# Interface edits in a nanobody against a DinB-like protein

The target was a DinB-like domain-containing protein from Flavobacteriales.

Target sequence: MTAELSYSFEVLGVTRNNVLNLLDELSYEQLIKVPEGFNNSILWNAVHNLTVQQLLCYRLSDLELSVDEKFIDPFKKGTTGKEVISEELIAEFKQVYITSIAQLREDYKMGLFKTFQEYTTSYNITLKSVEEVINFNNTHEGLHFGYMMALKKLVI

Starting nanobody, numbered sequentially: EVQLVESGGGLVQAGGSLRLSCAASGRTSSIIYMGWFRQAPGKERTFVARINMSNGPTYYADSVKGRFTISRDNAKNTVYLQMNSLKPEDTAIYYCAALVYISVNEDEMYWGQGTQVTVSS

Co-folded model of the target and the binder:
Amino acid sequence: MTAELSYSFEVLGVTRNNVLNLLDELSYEQLIKVPEGFNNSILWNAVHNLTVQQLLCYRLSDLELSVDEKFIDPFKKGTTGKEVISEELIAEFKQVYITSIAQLREDYKMGLFKTFQEYTTSYNITLKSVEEVINFNNTHEGLHFGYMMALKKLVI
Amino acid sequence: EVQLVESGGGLVQAGGSLRLSCAASGRTSSIIYMGWFRQAPGKERTFVARINMSNGPTYYADSVKGRFTISRDNAKNTVYLQMNSLKPEDTAIYYCAALVYISVNEDEMYWGQGTQVTVSS
């Protein structure tokens, strides 16, 4: 694993830990609130990061996802997650959110990512490998973390 | 602080079957997944199969897909590798492995002692 990719994993871990700290500061009601003028909640943005990371890394590599589908379909672009959100889901999410990074790191070291379907994101950048996904995903998760910090001001 | 103990290796004719077991002890609640690797004589250790401990999906190396099945007994903290339609090229030392979460950006792979599988033609 290159030094650049190893650093990308470090950034992902720190970013997700910062998200978990933000989630831990808020009540259930604050986490699920959709403020006026917004389309989604703090919790949705957090789970959506896991959803997108799984789809970009695993699905585009023709692999089964490493997390339960309940964290995928309800949190894709254009969803709210309202039908499945509960305190139990949030608790399970917090665990999976961190352990999925360790699983991705080890799956990469094992050479599980052998093929990749090229994909042009809505950011208008074309991803050609899982290494490019891991790098790009930090930008995507950082965007949603910044969005969560703005939402926090409207629910506290 | 996780210990892994394999069993079930042995000698079998081509086309036969074996079932490997691996029991985990210690801090088993920190295990993300368990799996199997193998090392043929003169070669590097290679991935065989894994199973996520939270009932996540299984994954297999291409060379064993359709012939090997990994499973877990939740009550015993034990994983199994059912090996069917064995071939001479499956001859190797088979190692149980567990990926253990330590802290943010820290995880570690723990290994068993290995069990020999020999497939005769």

All structures and binding outcomes described here were computed, and none was measured.

(1) Tyr59Arg + Asn105Asp. In the starting design, Tyr59 in CDR2 touched target Leu63 and Leu112, and Asn105 in CDR3 hydrogen-bonded to target Arg105 and the Glu10 backbone. The mutant ranked far lower than the start and could not be placed reliably on the target. A charge beside the leucines may have been unfavorable, but neither edit was isolated.

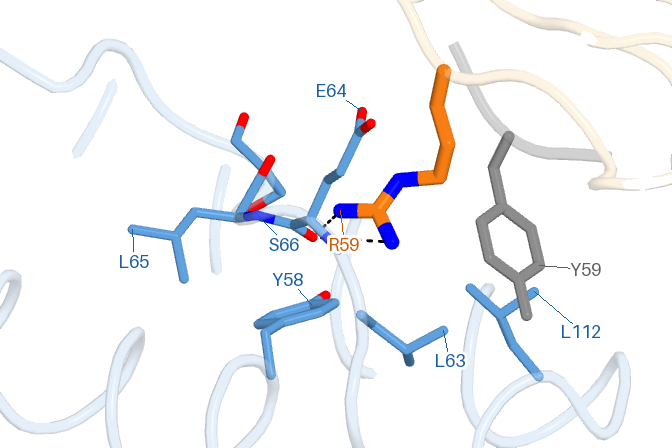
Binder Tyr59Arg, with the old side chain in gray, the new in orange, and target residues including Leu63 and Leu112 in blue. Each close-up shows one of several predicted models, with close polar atoms joined by dashes; the text follows the consensus of the predictions, so the two can differ.

(2) Pro57Asp + Val104Ala. Pro57 in CDR2 lay against target Ser66, and Val104 in CDR3 against target Gly13 and Asn17. This pair ranked far below the starting design. No dependable binding mode emerged; a looser CDR2 or reduced nonpolar contact from CDR3 could have been responsible.

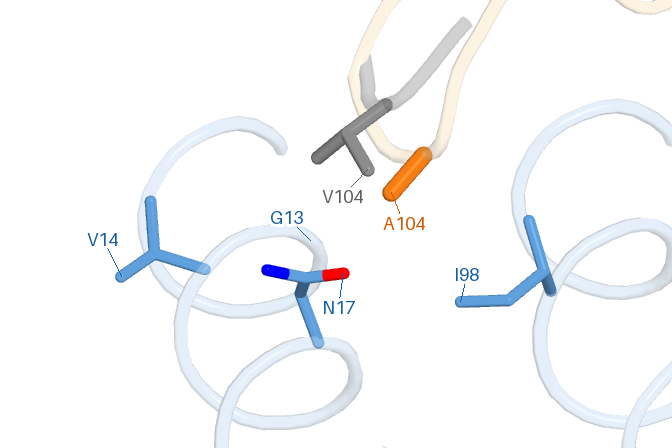
Binder Val104Ala with target Gly13, Val14, Asn17 and Ile98.

(3) Tyr101Phe. The CDR3 tyrosine rested on target Ile98. Removing its hydroxyl ranked the mutant lower than the start. The modelled complex was uncertain, and the original contact, which involved no hydrogen bond, did not explain the drop.

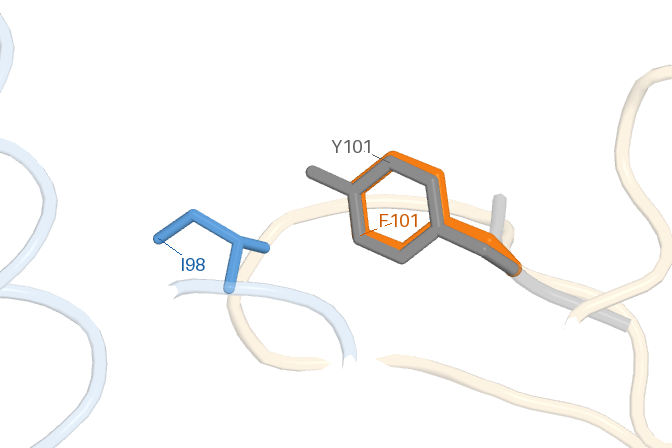
Binder Tyr101Phe beside target Ile98.

(4) Ile32Glu + Pro57His. Ile32 in CDR1 contacted target Thr99, while binder Pro57 met target Ser66. The result ranked far lower than the start, with no trustworthy placement. Partly burying a carboxylate against the target helix may have been costly, although the histidine could also have contributed.

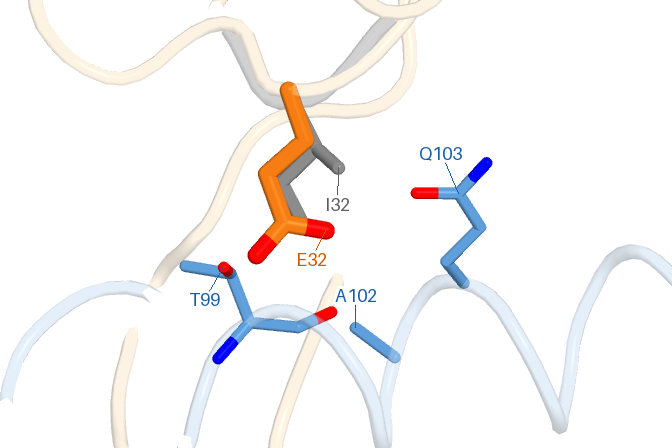
Binder Ile32Glu, overlaid on the earlier design's pose, with target Thr99, Ala102 and Gln103.

(5) Leu99Phe. Leu99 in CDR3 sat against target Ala102 and Glu106. Phenylalanine ranked lower than the starting leucine. Its contacts could not be assigned with confidence, but a larger, rigid ring may have fitted poorly against this helix.

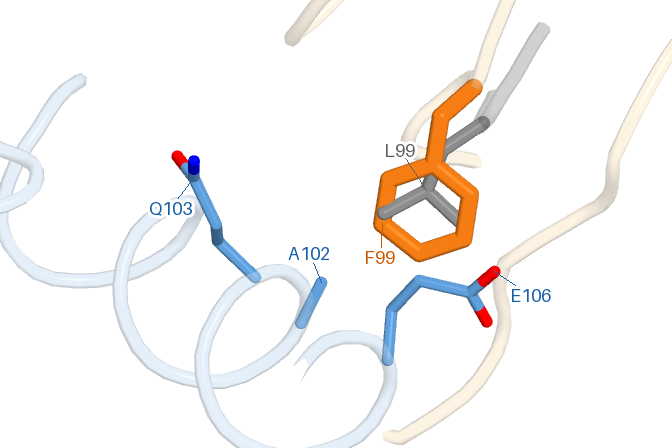
Binder Leu99Phe with target Ala102, Gln103 and Glu106.

(6) Asn105Gln. Binder Asn105 touched target Glu10 and hydrogen-bonded to its backbone and to target Arg105. The mutant ranked about level with the start, which remained the current lead. Glutamine kept the Glu10 interactions but lost the bond to Arg105, and binder Val104 reached target Ile98. The lost bond was apparently dispensable or compensated.

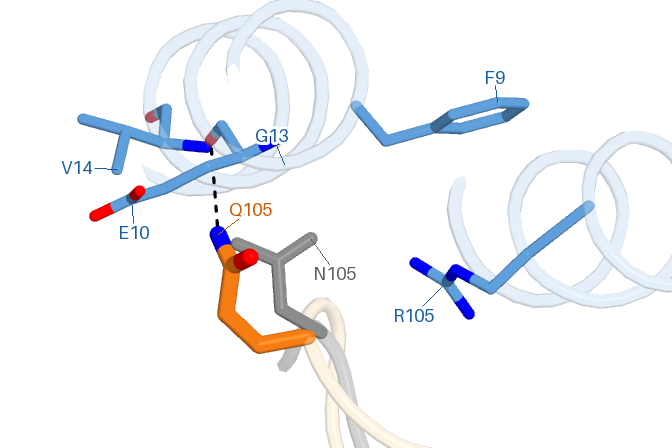
Binder Asn105Gln with target Glu10, Gly13, Val14 and Arg105.

(7) Asn52His. Asn52 in CDR2 formed a hydrogen bond with target Gln103. With histidine there, the design ranked below the current lead. Its position on the target was unresolved, so a poor fit of the bulkier ring was only a possible explanation.

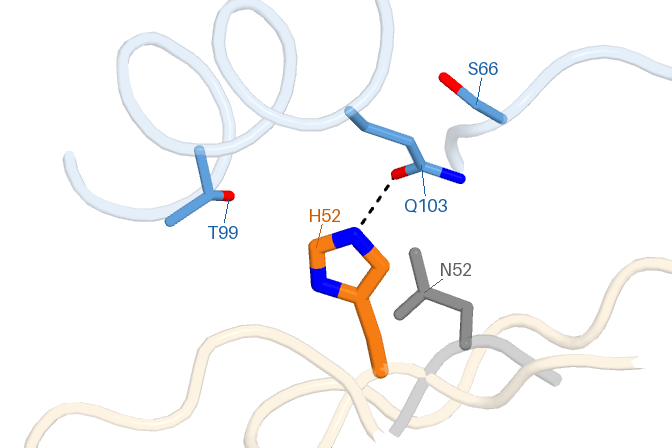
Binder Asn52His with target Ser66, Thr99 and Gln103.

(8) Tyr33Ile + Val104Met. Tyr33 in CDR1 lay across target Gln103 and Glu106, and binder Val104 touched target Gly13 and Asn17. The rank was essentially unchanged, and neither edit was kept. Both new residues preserved those contacts, and methionine extended to target Arg16 and Ile98. Binder Pro57 and Asn105, however, parted from target Ser66 and Glu10, respectively, so gains and losses may have cancelled.

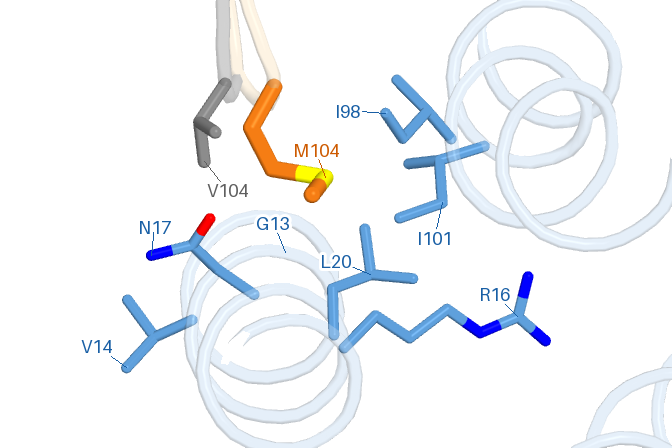
Binder Val104Met with target Gly13, Arg16, Asn17 and Ile98.

(9) Val104Gln. This edit put an amide in place of the valine facing target Gly13 and Asn17. It ranked lower than the current lead and gave no reliable complex. Since methionine had been tolerated in mutant 8, polarity seemed a likelier cause than length.

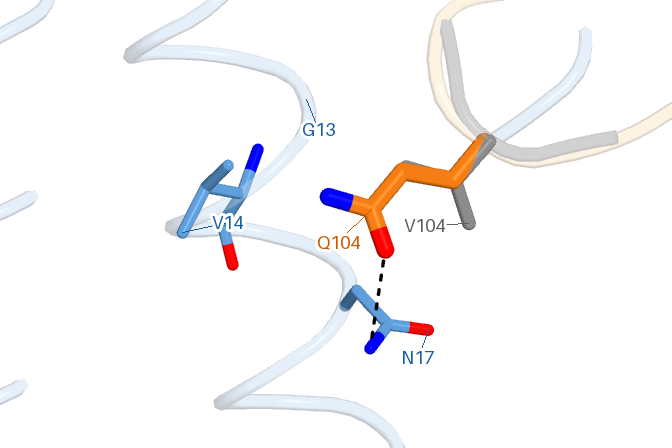
Binder Val104Gln with target Gly13, Val14 and Asn17.

(10) Ile32Leu. The CDR1 isoleucine touched target Thr99. Its isomer ranked far higher, and this mutant became the current lead. Leu32 contacted target Gln103 as well as Thr99, binder Tyr33 gained a hydrogen bond to target Asp107, and binder Val104 reached target Ile98. Binder Asn52 lost its bond to Gln103, and Pro57 left target Ser66. Moving the side-chain branch away from the backbone probably let CDR1 settle better against the helix.

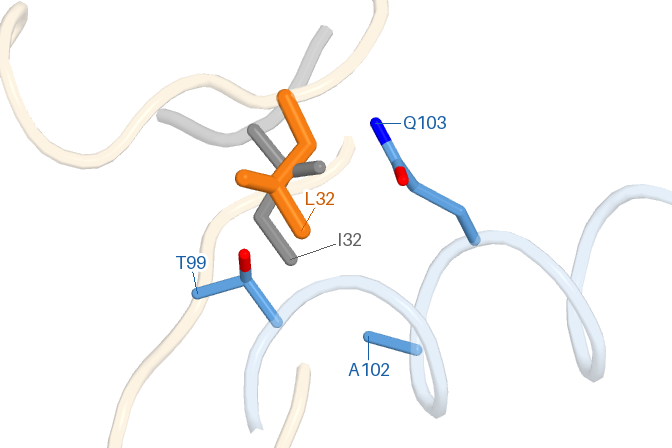
Binder Ile32Leu with target Thr99, Ala102 and Gln103.

(11) Arg50Tyr. Arg50 in CDR2 formed a salt bridge with target Asp107 and leaned on target Met110. The mutant ranked far below the current lead. Tyrosine retained the Met110 contact but not the salt bridge. New contacts from binder Leu32, Tyr33 and Asn52 did not compensate, suggesting that the charge pair mattered more.

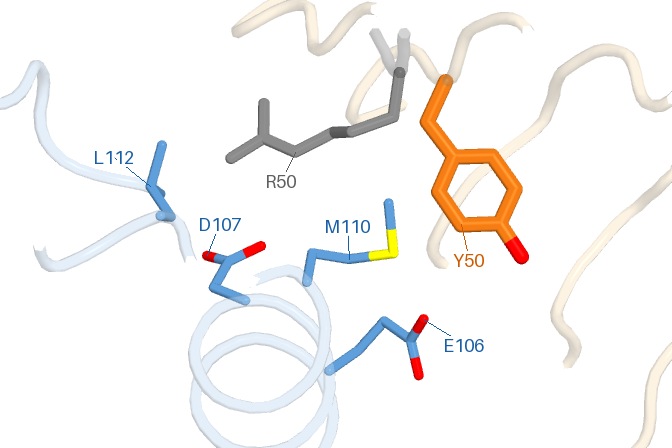
Binder Arg50Tyr with target Glu106, Asp107, Met110 and Leu112.

(12) Tyr101Phe + Asp107Ser. Binder Tyr101 touched target Ile98 and Thr99. The binder's Asp107, also in CDR3, touched target Ala102 and formed a salt bridge with target Arg105, but lay near the like charge of target Glu106. Together the edits ranked higher and joined Ile32Leu in the current lead. Phe101 added contact with Ala102, which Ser107 only grazed. The Arg105 bridge disappeared, as did one between binder Asp62 and target Lys114. Because Tyr101Phe alone had ranked lower, relief of repulsion from Glu106 was a plausible cause, though that earlier mutant also lacked Leu32.

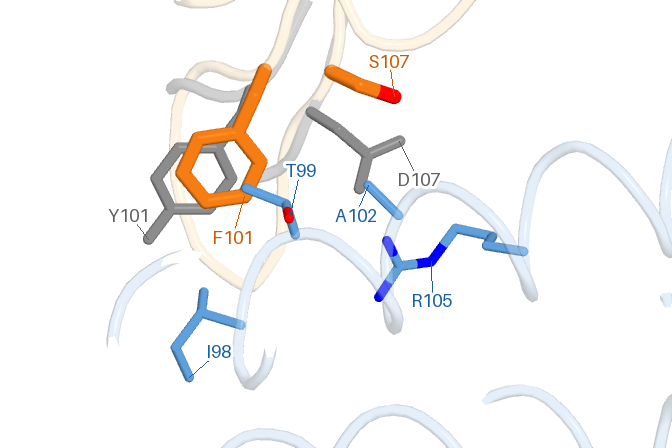
Binder Tyr101Phe + Asp107Ser with target Ile98, Thr99, Ala102 and Arg105.

(13) Arg50Thr. Binder Arg50 still paired with target Asp107. Threonine ranked far lower than the current lead and left the binding mode undefined. As with tyrosine, losing the long, positively charged side chain was the likely cause.

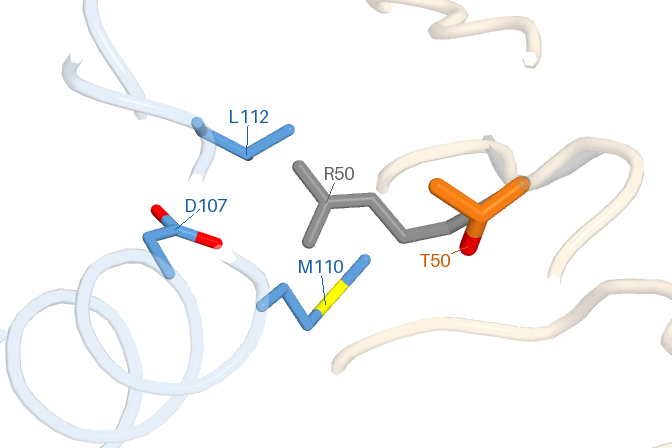
Binder Arg50Thr with target Asp107, Met110 and Leu112.

(14) Tyr33Phe + Asn55Ser. Binder Tyr33 lay against target Gln103, Glu106 and Asp107, hydrogen-bonding to the last. Asn55 in CDR2 bonded to the target backbone at Leu65 and Val67. The double mutant ranked far below the current lead and had no dependable placement. Phenylalanine lacks the hydroxyl and serine has less reach, so lost hydrogen bonds at either site could have accounted for the fall.

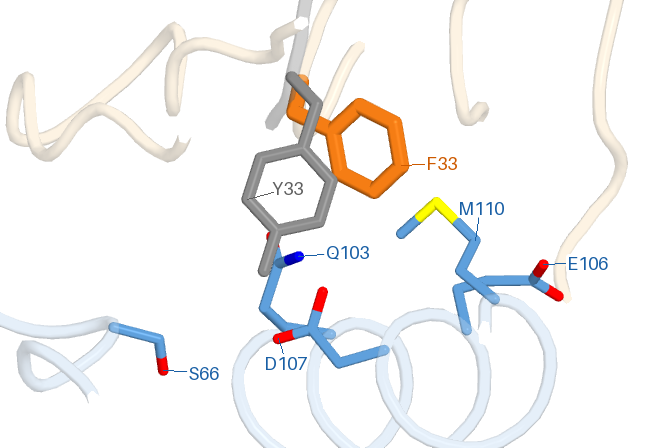
Binder Tyr33Phe with target Gln103, Glu106 and Asp107.

(15) Pro57Val + Asn105Phe. By this stage binder Pro57 touched target Glu64, and binder Asn105 only brushed target Arg105. The mutant ranked higher and became the current lead. Val57 kept the Glu64 contact, while Phe105 covered target Glu10, Gly13 and Val14. Binder Val104 gained contacts with target Asn17 and Ile101, and its backbone hydrogen-bonded to Arg105. The ring plausibly suited the flat helix surface left open by glycine, although its effect was not separated from that of Val57.

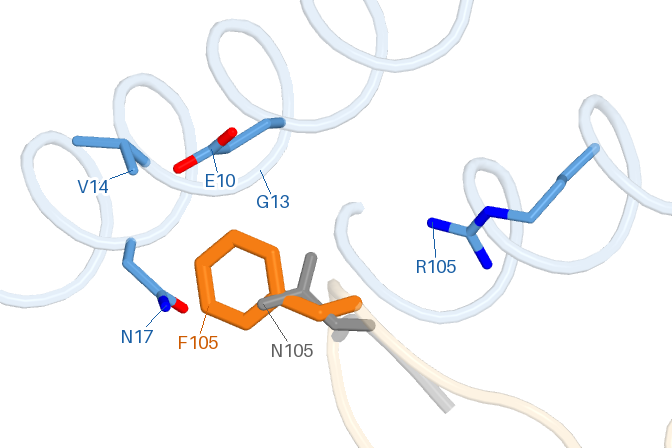
Binder Asn105Phe with target Glu10, Gly13, Val14 and Arg105.

(16) Tyr33Asn + Tyr59Arg. Binder Tyr33 spanned target Gln103 and Glu106 and bonded to target Asp107; binder Tyr59 rested on target Leu112. This combination ranked far lower than the current lead. Arg59 still reached Leu112, but Asn33 made only a hydrogen bond to Gln103, which binder Leu32 no longer touched. Losing the ring and hydroxyl at position 33 was a likely contributor, though Tyr59Arg had also accompanied the large drop in mutant 1.

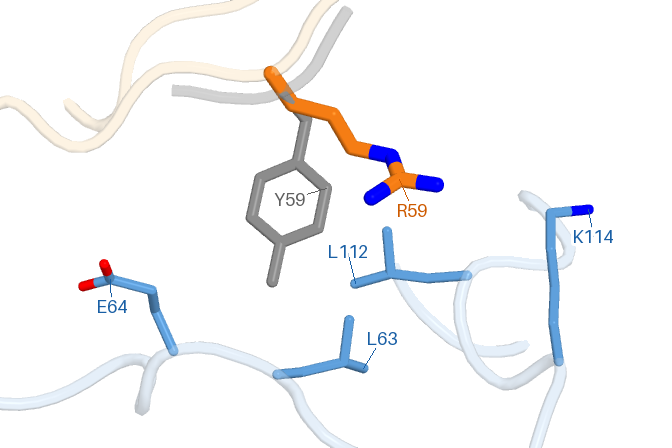
Binder Tyr59Arg with target Leu63, Glu64, Leu112 and Lys114.

(17) Asn55Phe. Binder Asn55 hydrogen-bonded to the backbone of target Leu65, in a loop. The edit ranked the design far below the current lead. Phenylalanine exchanged that bond for contacts with target Phe71, Glu92 and Val96. Meanwhile binder Leu32 lost target Gln103, and binder Tyr33 lost target Glu106 and the bond to Asp107. Accommodating the ring may have shifted CDR1 on the helix.

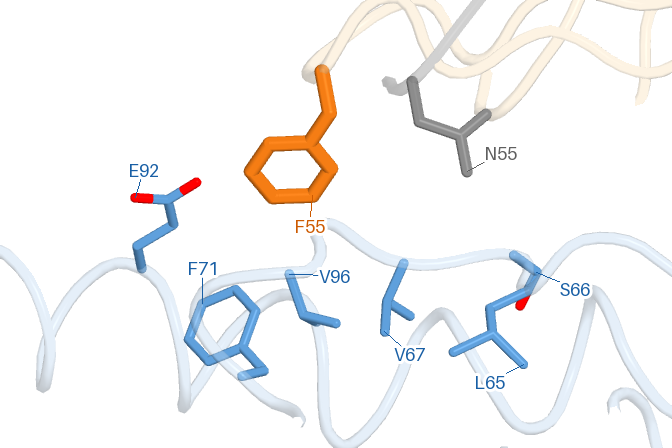
Binder Asn55Phe with target Leu65, Phe71, Glu92 and Val96.

(18) Asn52Ser + Phe105Tyr. Binder Asn52 now bonded to the backbone of target Ser66, and binder Phe105 lay over target Glu10, Gly13 and Val14. The pair ranked lower than the current lead. Ser52 lost the backbone bond and merely skimmed target Gln103, while Tyr105 lost Glu10. Either loss could have mattered, and the return of the salt bridge from binder Asp62 to target Lys114 did not offset them.

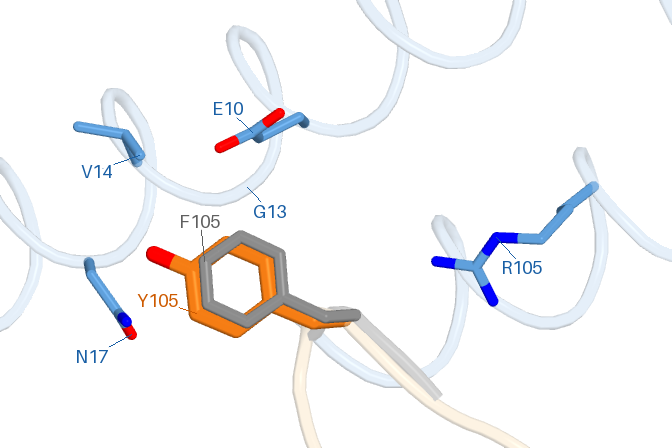
Binder Phe105Tyr with target Glu10, Gly13 and Val14.

The best design overall was mutant 15, carrying Ile32Leu + Pro57Val + Tyr101Phe + Asn105Phe + Asp107Ser. It ranked far higher than the start, and its interface was predicted with confidence.

Final sequence: EVQLVESGGGLVQAGGSLRLSCAASGRTSSILYMGWFRQAPGKERTFVARINMSNGVTYYADSVKGRFTISRDNAKNTVYLQMNSLKPEDTAIYYCAALVFISVFESEMYWGQGTQVTVSS

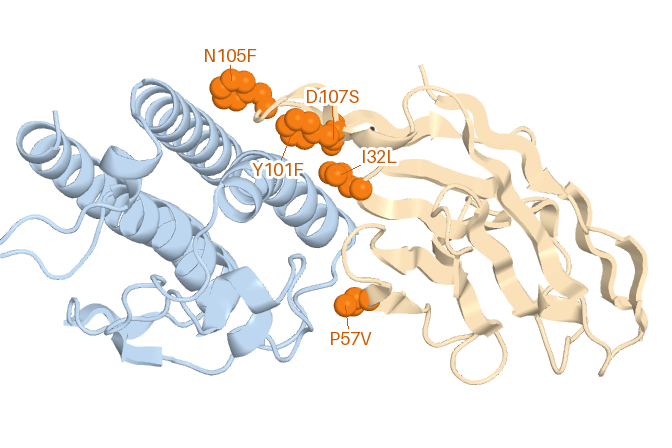
The final complex, with the target in pale blue, the binder in pale orange, and side chains that differ from the start as orange spheres.

The predictions favored a binder that combined polar anchors with closely fitted nonpolar side chains. Target Asp107 was best met by arginine at binder position 50 and tyrosine at 33. Along the same target helix, leucine was preferred at binder positions 32 and 99, and Ile32Leu was the only edit to raise the rank by itself. Binder Asn52 and Asn55 supplied amides for the target loop backbone at Ser66 and Leu65, while binder Phe47 and Tyr59 covered target Met110 and Leu112.

Around target Gly13, the predictions favored a nonpolar residue such as valine at binder position 104 and phenylalanine at 105. Support for Phe105 came only together with Val57, and support for Phe101 only together with an uncharged Ser107. The models disfavored removing the charge at binder position 50, introducing rings at 52, 55 or 99, and placing glutamine at 104. New charges at 32, 57, 59 or 105 also appeared unfavorable, though these were tested only in pairs of edits. Added contacts did not improve predicted binding when they came at the expense of the bonds to target Asp107.